# Fitting a minibinder to a strand edge of FabZ

An exposed β-strand edge poses an awkward chemical problem. Its backbone offers hydrogen bonds, but water satisfies them too, so a binder must also suit the greasy and charged side chains nearby. Here the edge belonged to the bacterial 3-hydroxyacyl-[acyl-carrier-protein] dehydratase FabZ, and the binder had 86 residues. All the structures and binding outcomes below were computed, and none was measured.

Target sequence: MRFILVDRIVSIEPGKQGSFVKNVSQSEDYFTDHFPQSPIMPGVLILESFDQAAQFFVARSHDFACYPELKQILRASFRHYVVPGDQLNIALQFMREDERGTVIKAHAQVDGRTMAEATLLFSLVQDNRDPESKAHCQRLGELYDLLSSDTVGRAWESLAHRF

Starting binder: GLRTYPYTKNGVPRTVVVDDSGHVRKGLLVVDALNPDPENTEVAMDIEPVRVRVRTDDGLEEVPGRRVTARVTTPDGTYDATIDVP

Structure prediction before any mutation:
Amino acid sequence: MRFILVDRIVSIEPGKQGSFVKNVSQSEDYFTDHFPQSPIMPGVLILESFDQAAQFFVARSHDFACYPELKQILRASFRHYVVPGDQLNIALQFMREDERGTVIKAHAQVDGRTMAEATLLFSLVQDNRDPESKAHCQRLGELYDLLSSDTVGRAWESLAHRF
Amino acid sequence: GLRTYPYTKNGVPRTVVVDDSGHVRKGLLVVDALNPDPENTEVAMDIEPVRVRVRTDDGLEEVPGRRVTARVTTPDGTYDATIDVP
């Protein structure tokens, strides 16, 4: 993961819901290119933050025996700009899982105002499919320990500085 | 680095230059390039595996990639965009 768009895992209720935080900072690289005189978090990066949160939510819900791979964005709505200084409160809800895949509903709020929402469809990749899938599940477990409220605070700070 | 990707907008061939250094999954770059101001925007997207032809030192190769097809609705109208990314 080249950059992290989830700063904290606030809570995960396996198979039900998850809550996450992303602090939007002016120093983040994407504001240099989008847009120098009007810094707005790109909508695509809001969707990437939903996908990264879903990595932890889905993997934790399956005890890290699999990870989600995005197949479709069934719908995404962007209602308001996200700017430097905003704190995104990201909520994921499990909707259903069937032969088509796993459906997660996501929304991001700043101060109680919904900025964006999406319904995402994932396929699940089992950790035993190949060595790379196994390593990915292991890496998600390590990041989960660092980003969750159960992780010692200095490990959190160390991770945040590695981008 | 900057990379150039061909795409179509409403069936018309176009080219976009984007930074693919890891800011976004390559399949999502189409939405960002076509809708840099996302307010009041709705998106639907299909991401499917495809083989992409790329030029290498050994000639043309087919490599794994993704086909992203997006339908974007803004206050100004609706458009479709399709891009293949390696």

At the start, the binder's third strand, from N40 to I47, paired with the target's backbone between F78 and K71. Its first helix lay on target P42 and V44, and the following loop reached target F35, H80 and Y81. Each variant was made from the best design so far, called the parent, and compared with it.

## S21->W + D37->E + V43->E

With S21->W + D37->E + V43->E, predicted binding deteriorated sharply, and no reliable complex emerged. Binder S21 had only grazed target R2, while D37 had hydrogen-bonded to target Y81 and V43 had rested on target F78. A carboxylate against that ring was a plausible culprit, though the three changes could not be separated.

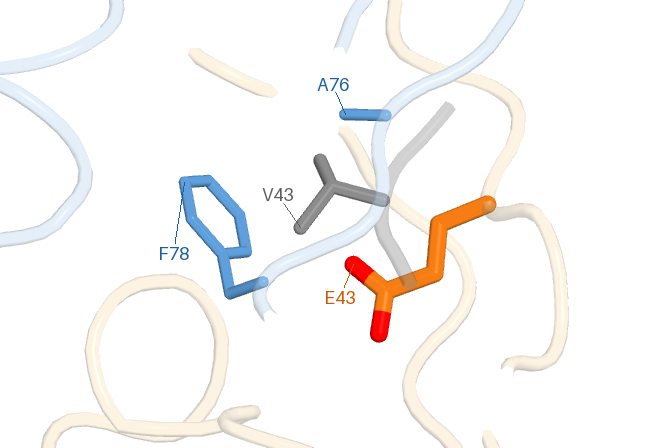
V43->E beside target A76 and F78, with the old side chain gray, the new one orange and target residues blue. In every panel, a dashed line is a polar contact in that particular model; the discussion ignores those that don't recur across predictions.

## D37->G + V43->F

D37->G + V43->F appeared to impair binding in the prediction, and the docking became uncertain. Glycine removed the side chain that had bonded to target Y81, and phenylalanine may have been too bulky for valine's place against target F78. Either could have been responsible, and both were dropped.

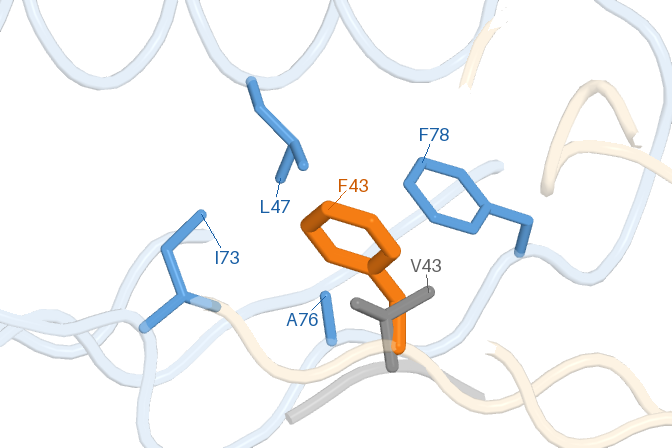
V43->F with target L47, I73, A76 and F78.

## D32->R

According to the structural model, D32->R increased binding. This residue in the binder's helix kept its contact with target V44 but left P42. Elsewhere, binder L28 reached target E48 and binder E39 lost target H80. Arginine may have suited a surface carrying the acidic D33 and E48 better than aspartate did, but it formed no salt bridge, so the contacts did not really explain the gain. This variant became the parent.

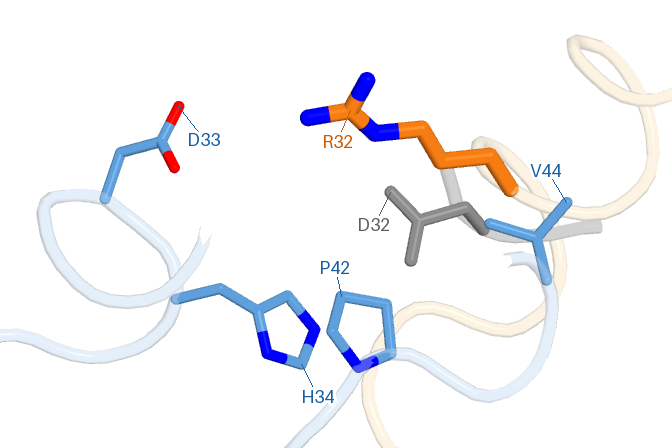
D32->R with target D33, H34, P42 and V44.

## H23->M + D37->Y

The H23->M + D37->Y variant seemed, in the model, to bind about as strongly as the parent. Binder H23 had lain on target F3 and D29, whereas methionine only brushed target V44. Tyrosine gave up the hydrogen bond to target Y81 and settled on target F35, suggesting that the bond was replaceable. Neither change was kept.

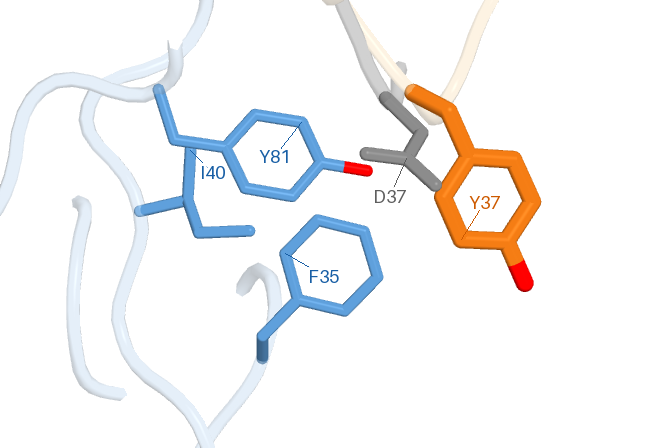
D37->Y with target F35, I40 and Y81.

## V43->I

The computed outcome of V43->I was no real change in binding. Like valine, isoleucine is β-branched and comfortable in a strand, and it preserved both the backbone bond to target A76 and the contact with target F78. A few interactions elsewhere lapsed, including a salt bridge from binder R25 to target E48. The parent kept valine.

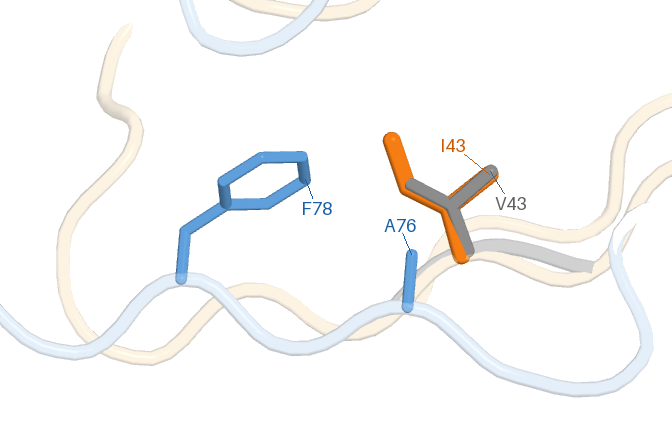
V43->I with target A76 and F78.

## R25->V + L28->I + T41->I

From the prediction, one would expect R25->V + L28->I + T41->I to bind more weakly than the parent, and its placement was unreliable. Valine could not replace the salt bridges from binder R25 to target E48 and D51. The other changes reshaped the helix contact with target V44 and altered a residue paired with target F78, so the lost charge was only one candidate cause.

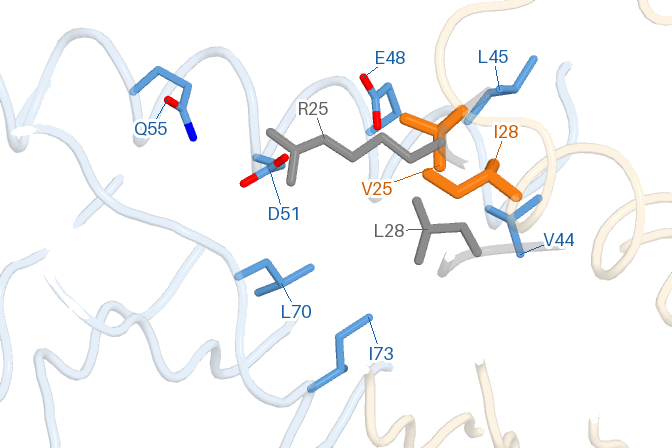
L28->I and R25->V with target V44, L45, E48, D51, Q55, L70 and I73.

## H23->S + R32->F + E39->M

For H23->S + R32->F + E39->M, modelled binding deteriorated relative to the parent. The binder shifted: serine lay on target R2 instead of F3 and D29, phenylalanine scarcely reached target V44, and methionine moved from target Y81 to R79 and H80. Binder R25 also lost its salt bridge to target E48. With so much moving, no single change could be blamed.

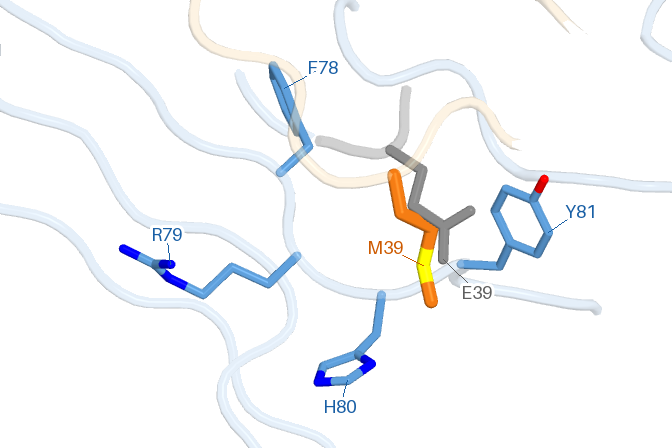
E39->M with target F78, R79, H80 and Y81.

## V24->L + L28->F + V43->I

V24->L + L28->F + V43->I appeared to improve binding in the model. Binder L28 had touched target V44 and E48, and the broader phenylalanine ring added L47 and I73, spanning the target's helix and edge strand. Leucine at binder position 24 moved from target V44 to F3 and L45, while I43 kept valine's contacts. Since V43->I alone had been neutral, fuller hydrophobic packing at 24 and 28 was the likelier explanation. All three changes were carried forward.

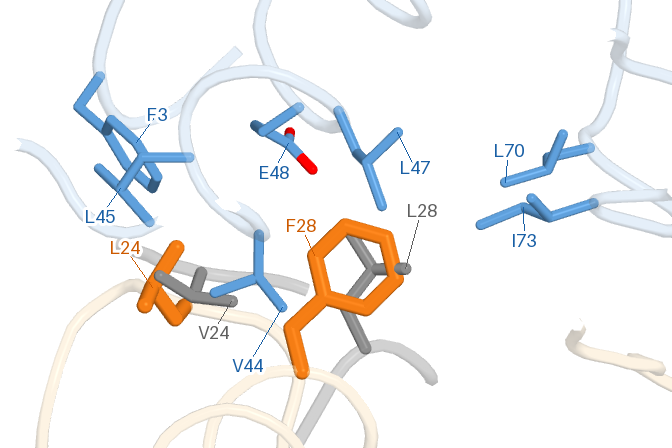
L28->F and V24->L with target F3, V44, L45, L47, E48, L70 and I73.

## I43->D

According to the structural model, I43->D greatly decreased binding, leaving no dependable pose. This single change put a charge where binder I43 had covered target F78. Aspartate is costly to strip of water and a poor strand former, so it probably undermined both the packing and the backbone pairing with target A76.

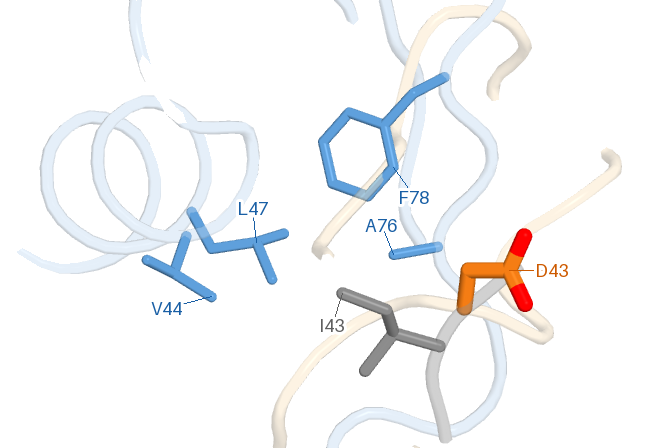
I43->D laid onto the earlier design's pose, with target V44, L47, A76 and F78.

## G22->E + E39->L

The G22->E + E39->L variant seemed, by prediction, to bind more strongly than the parent. Binder E39 had touched only target Y81, whereas leucine lay across R79, H80 and Y81. Binder position 22, previously without a steady contact, now placed a carboxylate near target D33, hardly an attractive pairing. Leucine was thus the more plausible contributor, though it was not tried alone. Both changes entered the parent.

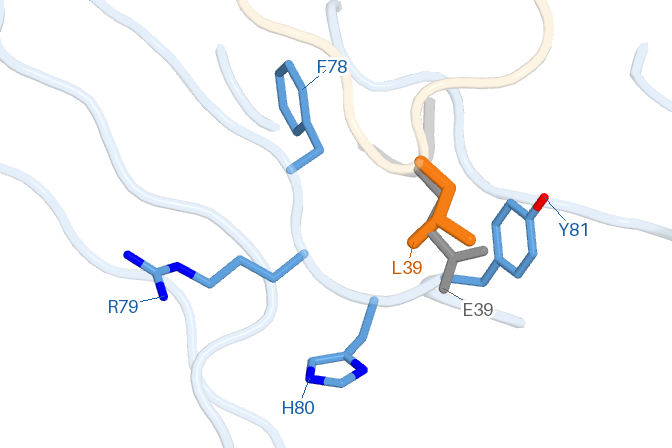
E39->L with target F78, R79, H80 and Y81.

## H23->I + R32->D

The predicted outcome of H23->I + R32->D was a loss of binding. Isoleucine kept target F3 and exchanged R2 for Y30, F31 and H34, while aspartate kept target V44 and exchanged P42 for F35. However, binder P36 lost its backbone bond to target H34, as did binder T41 to target F78. The new aromatic contacts apparently did not compensate, and the result agreed with the earlier preference for arginine at 32.

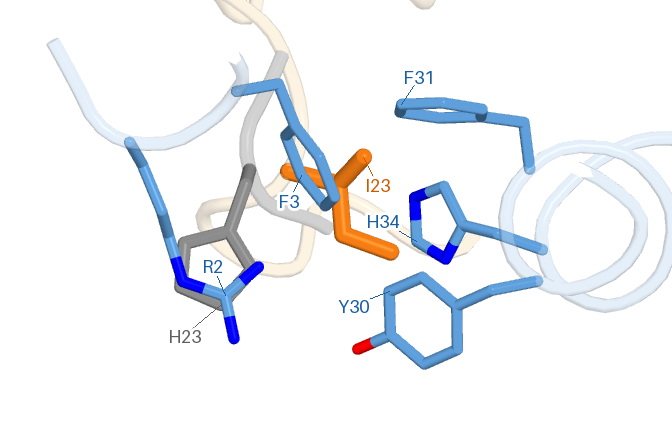
H23->I with target R2, F3, Y30, F31 and H34.

## N40->T

On the model's evidence, one would expect N40->T to bind far more weakly than the parent. Binder N40 and T41 had both hydrogen-bonded to the backbone of target F78. Both bonds disappeared, and the new threonine hardly reached that residue. Asparagine tolerates backbone conformations that β-branched threonine resists, so it may have shaped the turn from loop into strand.

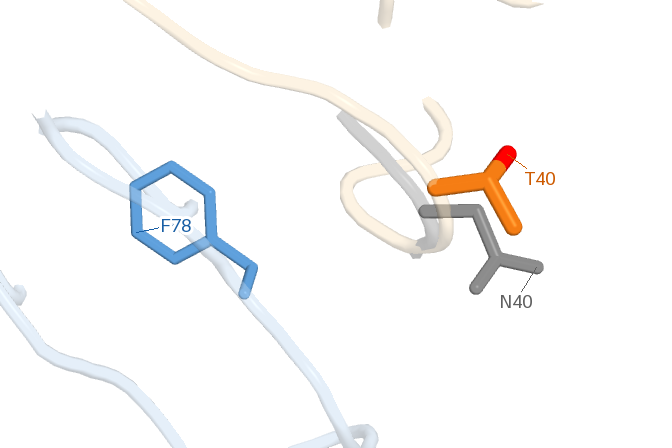
N40->T beside target F78.

## I43->V + D46->P

With I43->V + D46->P, predicted binding deteriorated severely, and no trustworthy complex remained. Valine had been acceptable against target F78 earlier, which cast suspicion on proline. It removed the hydrogen bond from binder D46 to target Q72. Its ring probably also distorted the strand between binder M45 and I47, which had paired with target I73 and K71.

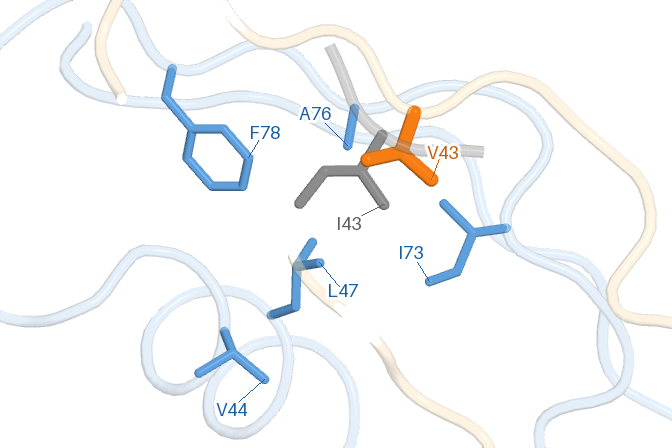
I43->V with target V44, L47, I73, A76 and F78.

## L24->I + V31->I + I43->M

L24->I + V31->I + I43->M appeared to impair binding in the prediction. Methionine kept target A76 and F78 and reached L47, and binder R32 gained a salt bridge to target D33. Yet binder position 24 lost its hold on target L45 and E48, and position 31 lost target V44. Those losses may have outweighed the gains, suggesting that shape mattered even among similar hydrophobic residues.

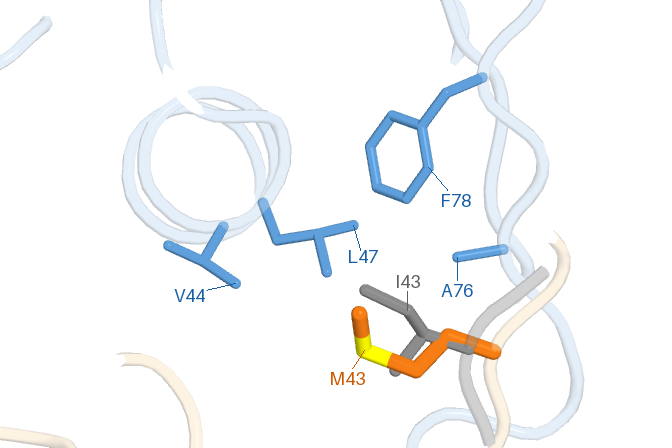
I43->M with target V44, L47, A76 and F78.

## F28->Q + M45->F + R66->E

According to the structural model, F28->Q + M45->F + R66->E sharply decreased binding, and the binder could not be placed with confidence. A polar amide replaced the ring on target V44, L47 and I73, and a rigid ring replaced the flexible methionine on target I73. Binder R66, which had formed a salt bridge with target E69, became a like charge. Any of these could have done the damage.

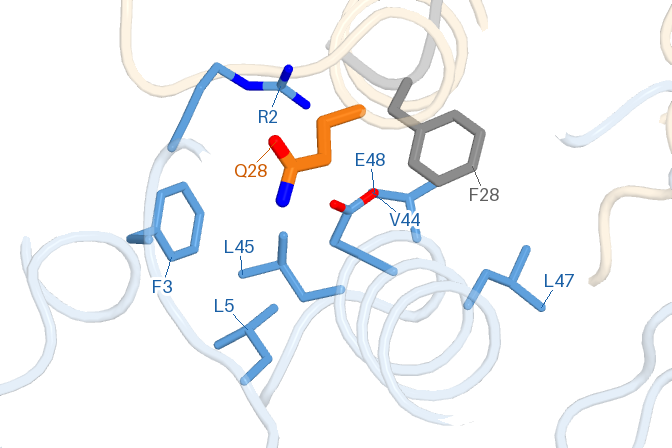
F28->Q laid onto the earlier design's pose, with target R2, F3, L5, V44, L45, L47 and E48.

## A81->L

The A81->L variant seemed, in the model, to bind more strongly than the parent. Neither residue at this position in the binder's fifth strand made steady contact with the target, and binder H23 even lost target F3. Leucine may have firmed up the binder's own fold, but the interface offered no explanation. The change was carried forward.

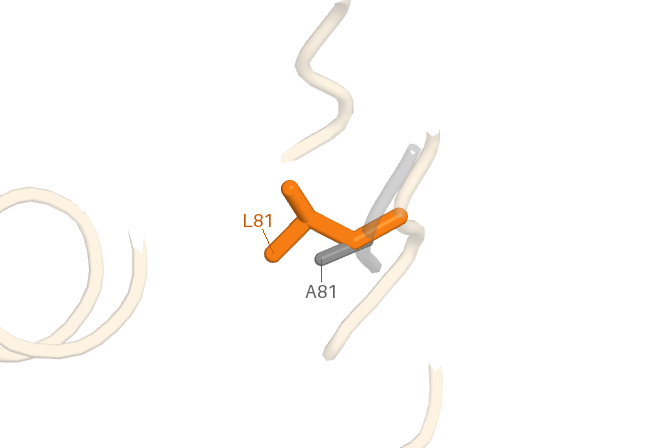
A81->L, with no target residue close enough to be drawn.

## F28->L

The computed outcome of F28->L was a loss of binding. Leucine at this binder position retained target V44 but gave up L47, E48 and I73. This reversal isolated position 28 and supported the inference that the ring's reach across the patch was valuable. Phenylalanine stayed.

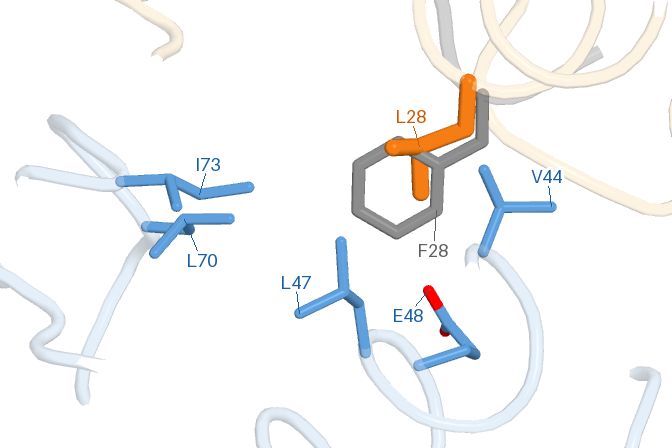
F28->L with target V44, L47, E48, L70 and I73.

## What FabZ wants from a binder

The best design carried G22->E + V24->L + L28->F + D32->R + E39->L + V43->I + A81->L. It was predicted to bind far better than the start, with a confidently modelled interface.

Final binder: GLRTYPYTKNGVPRTVVVDDSEHLRKGFLVVRALNPDPLNTEIAMDIEPVRVRVRTDDGLEEVPGRRVTARVTTPDGTYDLTIDVP

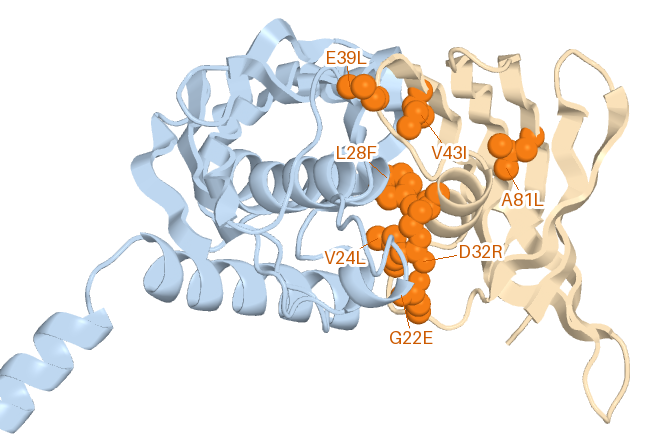
The final complex, with the target pale blue, the binder pale orange and side chains that differ from the start as orange spheres.

The predictions favored an unbroken binder strand from 40 to 47, paired with the target's edge from F78 to K71. They preferred asparagine to threonine at its entrance and accepted valine or isoleucine at 43, against target F78. In the binder's helix, they favored phenylalanine at 28, covering target V44, L47 and I73, and arginine over aspartate at 32. Leucine at 81 helped from outside the interface.

Support was less direct for binder L24 on target L45, V31 on target V44, and L39 across target R79 to Y81, since these were changed only in combination. The same held for binder R25 facing target E48 and D51, and R66 facing target E69. The predictions argued against an acidic residue at 43, a smaller side chain at 28 and, probably, proline within the paired strand, and they did not reward extra side-chain contacts that came with lost backbone pairing.